The target is histone-lysine N-methyltransferase ash1-like isoform X1 from Hydra vulgaris.

Target sequence: MYNKVRSISKQMTSVEDSKYGKALVATSHIKAGEEILTLNGEIVTEPSVYSVQISENEHVNTDGNLRFANHKCRSANAAFDFTTVPWVLKAVRNIEPNEFISFDYNTTEYKISSTFDCICDSNECRGKALGFHYLSDDEKADMVAKGLCSPALQKLFLNEK

Starting minibinder: NLEGYLQRRQEVLDSILEMIREARAAGGTDEDWKEALKSPLYKALMKAFGITLEEIEEELAAQ

Folding the sequences together gives this model.
């Protein structure tokens, strides 16, 4: 499923070195709503540095440019569309060439074992990237209602009862 | 979109109804599951989706 689906053919990204390590960068203008990269990789049962959680016990160990999309909580310019299989990373606003492409890891990851500081420029930044589980119940429920987190996270949240 | 919202909402409502059925099967009273709905998780979900006790009671009566 996630390791045999045709990827998006238009080249819109590259991987660049940055002060935060390797980073996913736009190489052209990307319009809000435009598909950027497909979630492809081996399905594994243990998370890894580049994995994206897709269910309680399954992760996609990503193998392309998507590996280098970094985390931002409030100022992320991309998010996964969870309505297709595989999931597709889409722009949530217009993205300029040379802009870093980021998404909120709290939208896919329940718990992040190798936690790190968020690099948002916003005063509303959460600080650390810990995972969906560690958000307040109000924030979790709001994300679920707005479709801002994966179906996997909705199920995991309901199981916390 | 509206279709996705209604699907997510229905999944939450179904989870609440399942919790209530399990509580009843275990010999619990209506007061028991109503108290369970006061937990932070259920309060947050019911608030976010606009799910009310009245709606839950109507769904239970329809079964």
């Amino acid at each position: 499923m996630y390791n045999k689906v045709r990827s998006i053919s238009k080249q819109m990204t590259s991987v660049e070195d940055s002060k935060y390590g390797k980073a996913l960068v736009a190489t052209s203008h990307i319009k809000a709503g435009e598909e950027i990269l497909t979630l492809n990789g081996e399905i594994v049962t243990e998370p890894s540095v580049y994995s994206v959680q897709i269910s309680e016990n399954e992760h996609v160990n990503t193998d392309g440019n998507l590996r280098f999309a970094n985390h931002k909580c409030r100022s992320a310019n991309a998010a996964f569309d969870f309505t297709t299989v595989p999931w597709v990373l889409k722009a949530v606003r217009n993205i300029e060439p040379n802009e870093f492409i980021s998404f909120d890891y709290n939208t896919t990851e329940y718990k992040i074992s190798s936690t790190f500081d968020c690099i948002c420029d916003s005063n509303e930044c959460r600080g650390k990237a810990l995972g969906f589980h560690y958000l307040s119940d109000d924030e979790k429920a709001d994300m679920v209602a707005k479709g801002l987190c994966s179906p996997a996270l909705q199920k995991l949240f309901l199981n916390e009862k | 979109n509206l279709e996705g919202y209604l699907q997510r909402r229905q999944e939450v409502l179904d989870s609440i109804l399942e919790m209530i059925r399990e509580a009843r099967a275990a010999g619990g009273t209506d007061e028991d599951w109503k108290e369970a709905l006061k937990s932070p998780l259920y309060k947050a979900l019911m608030k976010a989706f606009g799910i009310t006790l009245e709606e839950i009671e109507e769904e239970l009566a329809a079964q």

All structures and changes in binding described here are computed predictions, unconfirmed by measurement.

## Step 1: A48V

Binder A48, in helix 3, rests against target A141. What does the bulkier A48V do?

Result: Predicted affinity decreases, so the starting design remains the parent sequence. V48 and binder Y5 both gain contact with target A145, but binder R8 loses its backbone hydrogen bond to target Q154. The branched valine may shift the binder's seating.

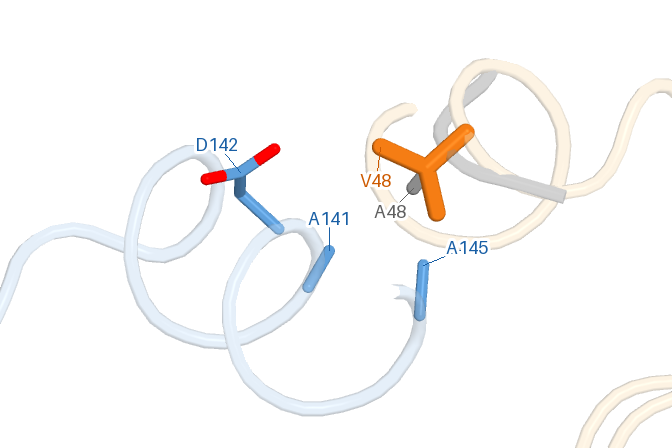
A48V beside target A141, D142 and A145, with the old side chain gray, the new one orange and target residues blue. The close-ups each come from a single predicted structure, whose polar contacts are dashed; the text follows the consensus of the predictions, so the two can differ.

## Step 2: Y5T

Binder Y5, in helix 1, only grazes target A145. How does Y5T fare?

Result: It scores far below the parent sequence and cannot be placed reliably on the target. The ring's faint contact does not explain so large an effect.

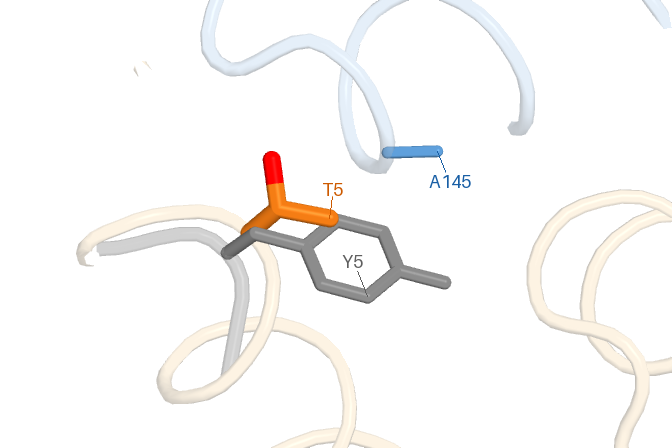
Y5T near target A145.

## Step 3: A44R/L53M

Binder A44, in helix 3, lies against target D137, while L53 in helix 4 has no stable target contact. What follows from A44R/L53M?

Result: The calculation strongly disfavors the pair and finds no dependable binding arrangement. Either edit could be responsible.

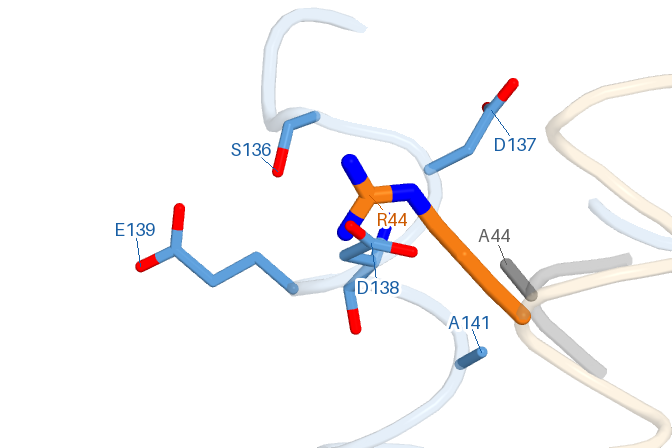
A44R laid onto the parent pose, near target D137, D138 and A141.

## Step 4: R8L/V12A

In binder helix 1, R8 hydrogen-bonds to the backbone of target V144 and A145 and contacts G147 and Q154. Binder V12 brushes target Q154 and L158. What does R8L/V12A do?

Result: Predicted affinity is much lower, and the binder's position is uncertain. Leucine cannot replace arginine's side-chain hydrogen bonds, a plausible cause, although V12A may contribute.

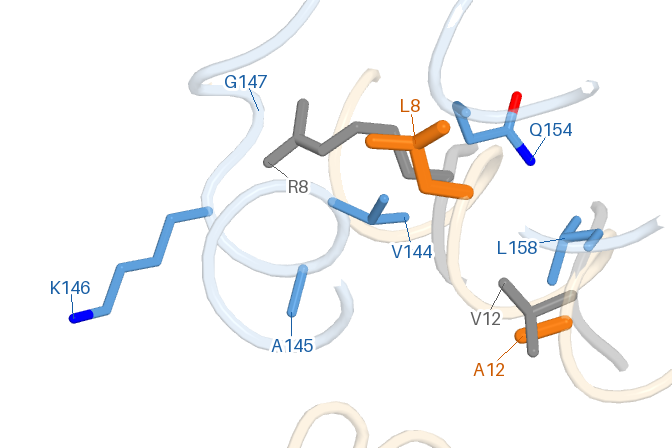
R8L/V12A with target V144, A145, G147, Q154 and L158.

## Step 5: A44R

Binder A44 touches the acidic target D137. What happens with A44R alone?

Result: This variant is predicted to bind much more weakly, and no convincing complex emerges. Arginine offers a complementary charge, but there may be too little room for it.

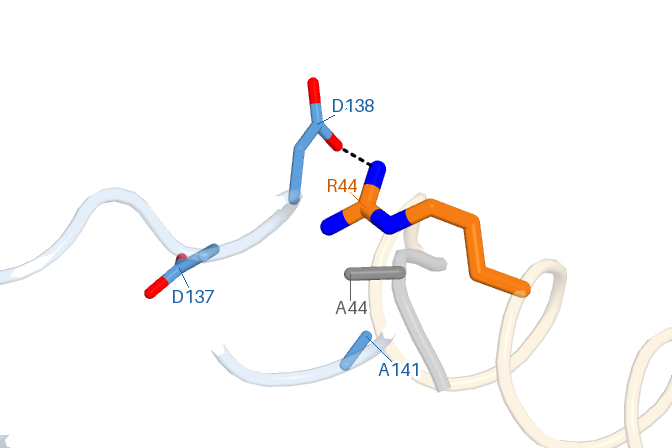
A44R beside target D137, D138 and A141.

## Step 6: E11V/A48V

Binder E11, in helix 1, hydrogen-bonds to target Q154, and binder A48 meets target A141. How does E11V/A48V compare?

Result: Predicted affinity decreases sharply. V11 loses the hydrogen bond and only skims Q154 and L158, while V48 and binder Y5 again reach target A145. The drop exceeds that of A48V alone, suggesting that glutamate suits position 11 better than valine.

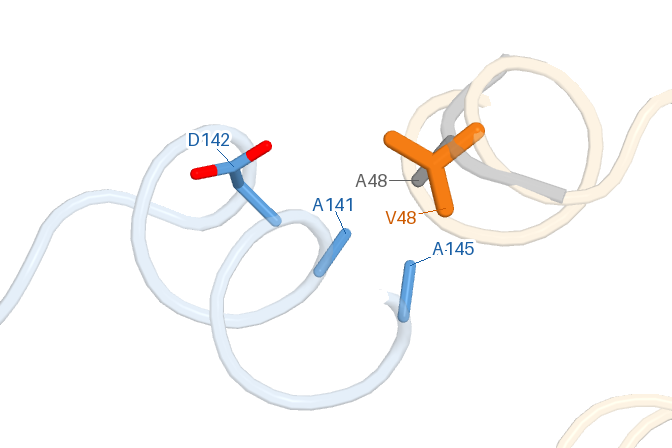
The A48V edit of the pair, with target A141, D142 and A145.

## Step 7: L45R/T52L

Binder L45, in helix 3, sits against target A141 and F157; T52, in a binder loop, makes no lasting target contact. What comes of L45R/T52L?

Result: The pair scores above the parent sequence and is carried forward. R45 leaves A141 but stays against F157 and hydrogen-bonds to its backbone, while L52 has no stable partner. Binder Y5, R8 and L41 gain packing with target A145, V144 and K161, respectively. R8 loses target G147, and the hydrogen bonds from R8 and E11 to target Q154 disappear. Anchoring to the F157 backbone may explain the gain, but neither edit is tested alone.

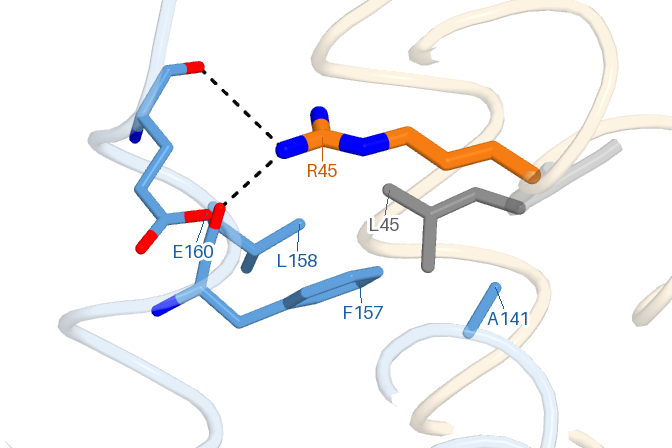
L45R among target A141, F157, L158 and E160.

## Step 8: A48V

In the new parent sequence, binder A48 still touches target A141. How does A48V fare here?

Result: The calculation disfavors it. V48 keeps A141 and binder K47 gains a salt bridge to target D138, but binder R8 slips off target Q154. As in step 1, extra bulk here may disturb helix 1's fit.

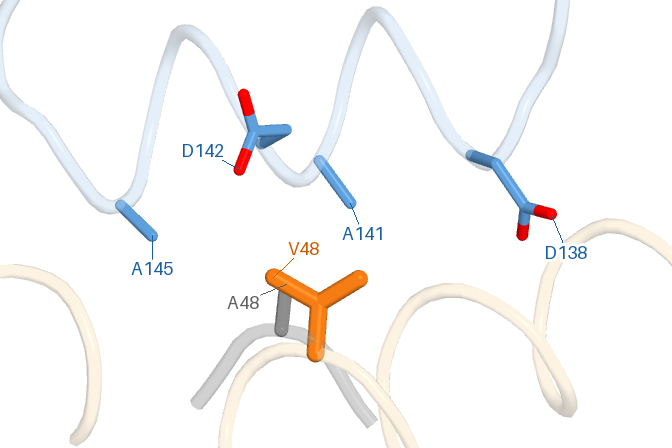
A48V with target D138, A141, D142 and A145.

## Step 9: Y5L/V12L

Binder Y5 now rests on target A145, and V12 lightly touches target F157 and L158. What is the effect of Y5L/V12L?

Result: Predicted affinity is far lower, with no reliable placement. Together with Y5T, this hints that position 5 needs its ring, though V12L could share the blame.

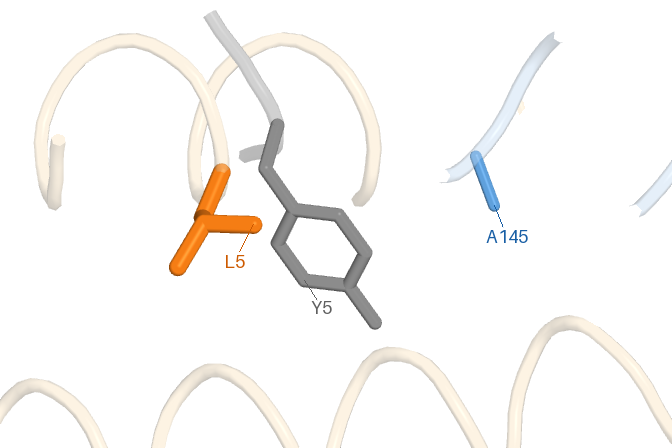
Y5L laid onto the parent pose, beside target A145.

## Step 10: V12E/P40T

Binder V12 grazes target F157 and L158, and P40 in binder helix 3 just reaches target D137. What does V12E/P40T do?

Result: It scores far below the parent sequence. The binder docks differently, and neither new residue holds a target contact. A charge may be unwelcome beside those hydrophobic residues, or replacing proline may alter helix 3.

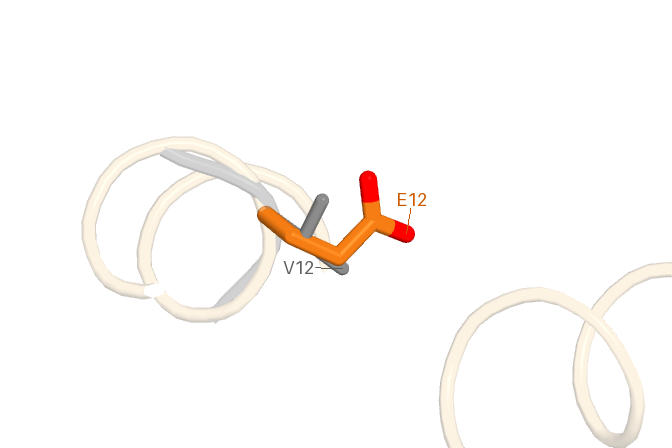
V12E with the parent binder laid onto the new pose, and no target residue near enough to draw.

## Step 11: A44R

Binder A44 now contacts both target D137 and D138. How does A44R do in this setting?

Result: Predicted affinity again decreases steeply, and the complex is poorly defined. The same outcome in two backgrounds suggests that small size matters more here than opposite charge.

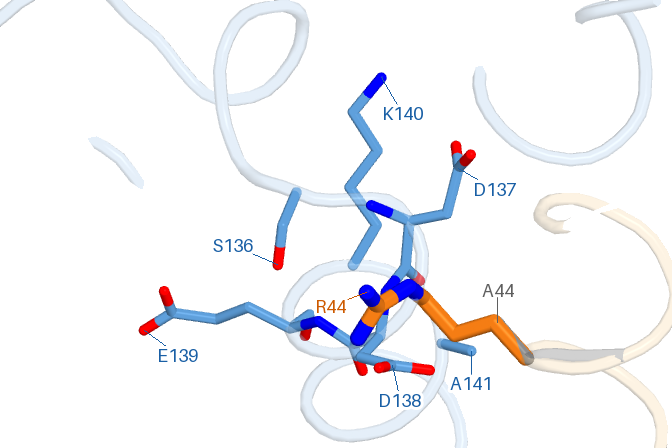
A44R laid onto the parent pose, near target D137, D138, K140 and A141.

## Step 12: N1Q/L41R

The binder's terminal N1 has no steady partner, while L41 in helix 3 leans on target loop residues E160 and K161. What follows from N1Q/L41R?

Result: The pair is strongly disfavored by the calculation. Q1 stays unengaged. R41 keeps both contacts and adds a salt bridge to target D137 and a hydrogen bond to the K161 backbone, but sits near the positive target K140. Repulsion or the cost of burying charge may outweigh these bonds, although N1Q cannot be excluded.

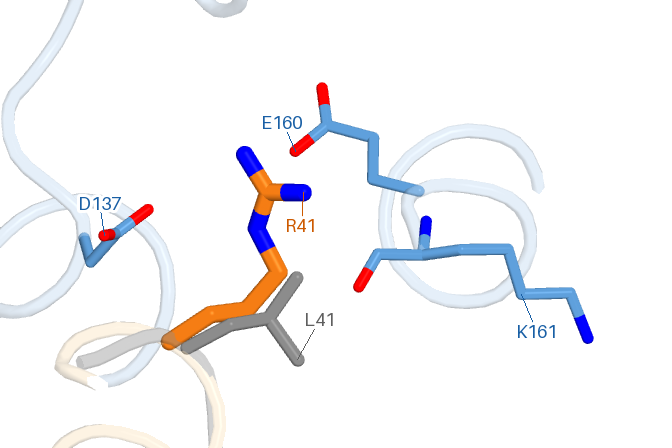
L41R with target D137, E160 and K161.

## Step 13: E11I

Binder E11 now lies against target L158. What happens with the hydrophobic E11I?

Result: The variant is predicted to bind far more weakly. I11 keeps the L158 contact, but binder R8 loses target Q154. Like valine, isoleucine branches near the backbone and lacks charge, so it may suit this helix position poorly.

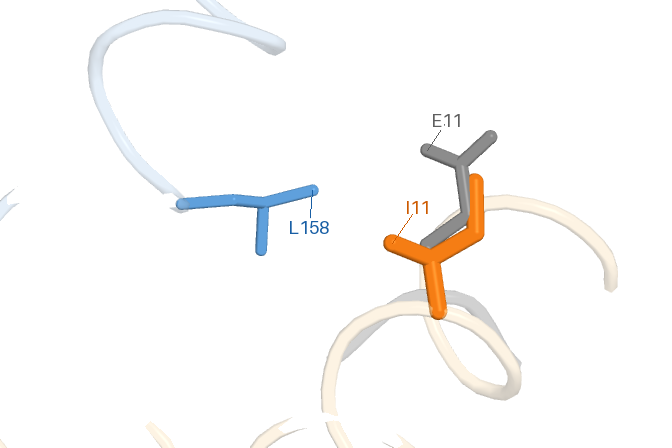
E11I beside target L158.

## Step 14: V12L/L41K

Binder V12 skims target F157 and L158, and binder L41 meets target E160 and K161. How does V12L/L41K compare?

Result: Predicted affinity is much lower. Yet L12 settles against L158, while K41 touches K161 and hydrogen-bonds to target D137 and the backbone of E160 and K161. These contacts do not explain the loss. Positive charge at 41 is a suspect, as in step 12, but V12L also appears in step 9.

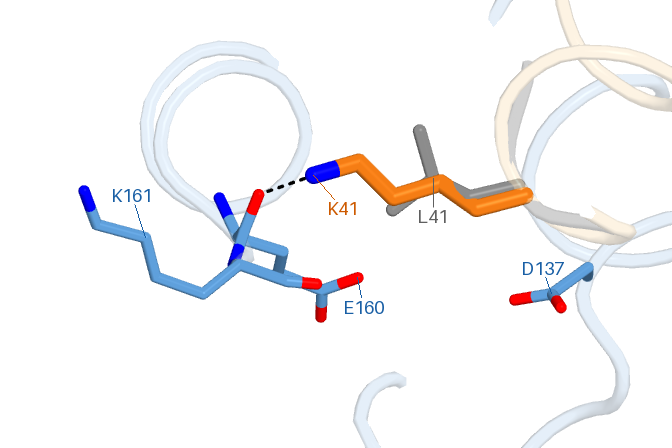
L41K with target D137, E160 and K161.

## Step 15: L41M

Binder L41 contacts target E160 and K161. What does the uncharged L41M do?

Result: Predicted affinity increases, and L41M joins the parent sequence. M41 retains only the K161 contact, so added contacts are not the reason. Flexible, nonpolar methionine may fit more easily along the lysine's hydrocarbon stem.

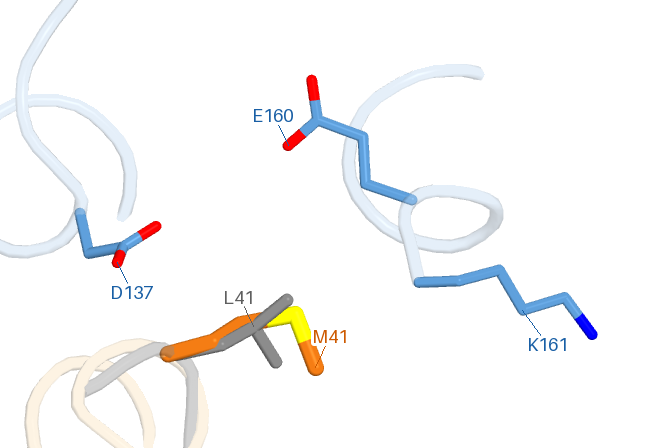
L41M with target D137, E160 and K161.

## Step 16: E11D/R45I

Binder E11 touches target L158, and binder R45 lies against target F157 and hydrogen-bonds to its backbone. What comes of E11D/R45I?

Result: It scores far below the parent sequence. D11 only brushes target Q154. I45 contacts target A141, V144 and F157 without the hydrogen bond, and binder M41 gains F157 and L158. Binder Y5 loses packing with target A145, and R8 with V144 and Q154. Extra hydrophobic contact apparently cannot offset these losses, though the two edits' roles are not separated.

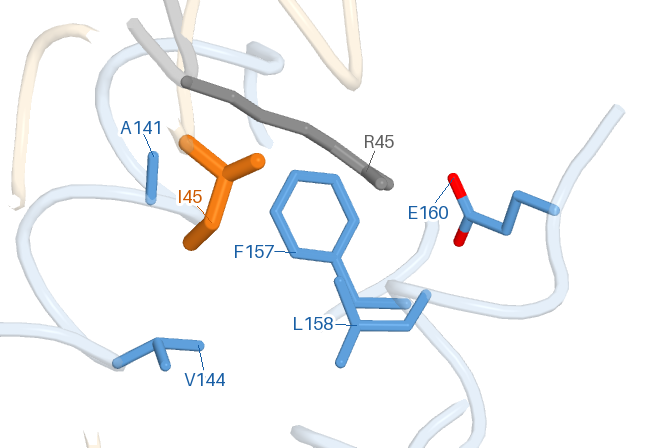
R45I among target A141, V144, F157, L158 and E160.

## The best design

The best design carries L41M/L45R/T52L. It is predicted to bind far more tightly than the start, with a confidently modelled interface.

Final sequence: NLEGYLQRRQEVLDSILEMIREARAAGGTDEDWKEALKSPMYKARMKAFGILLEEIEEELAAQ

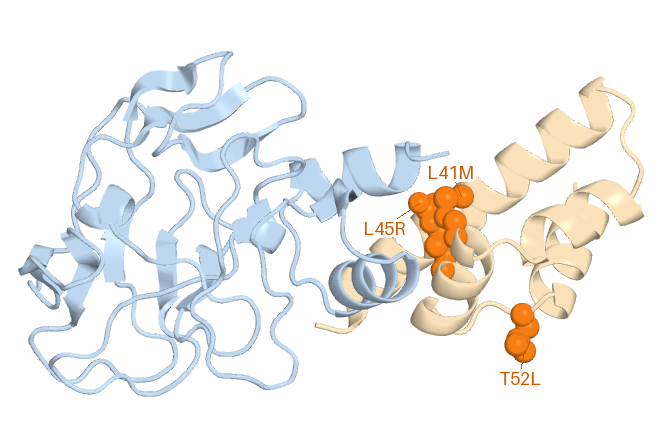
The final complex, with the target pale blue, the binder pale orange and side chains that differ from the start as orange spheres.

## What the target wants

The predictions favor an interface shared between binder helices 1 and 3. On helix 1, they favor tyrosine at 5 against target A145, arginine at 8 bonding to the target's V144 and A145 backbone, and glutamate at 11 along target L158. Every change to binder V12 scores lower, though always alongside another edit.

On helix 3, they favor flexible, uncharged methionine at 41 against target K161, and small alanines at 44 and 48 facing target D137, D138 and A141. Arginine at 45, favored together with T52L, reaches the target's F157 backbone. Binder F49, never edited, covers target V144 and A145.

The predictions argue against bulk at 44 or 48, branched hydrophobic residues at 11 and, less certainly, positive charge at 41. Near this target's aspartates, an opposite charge or even a new salt bridge does not ensure higher predicted affinity.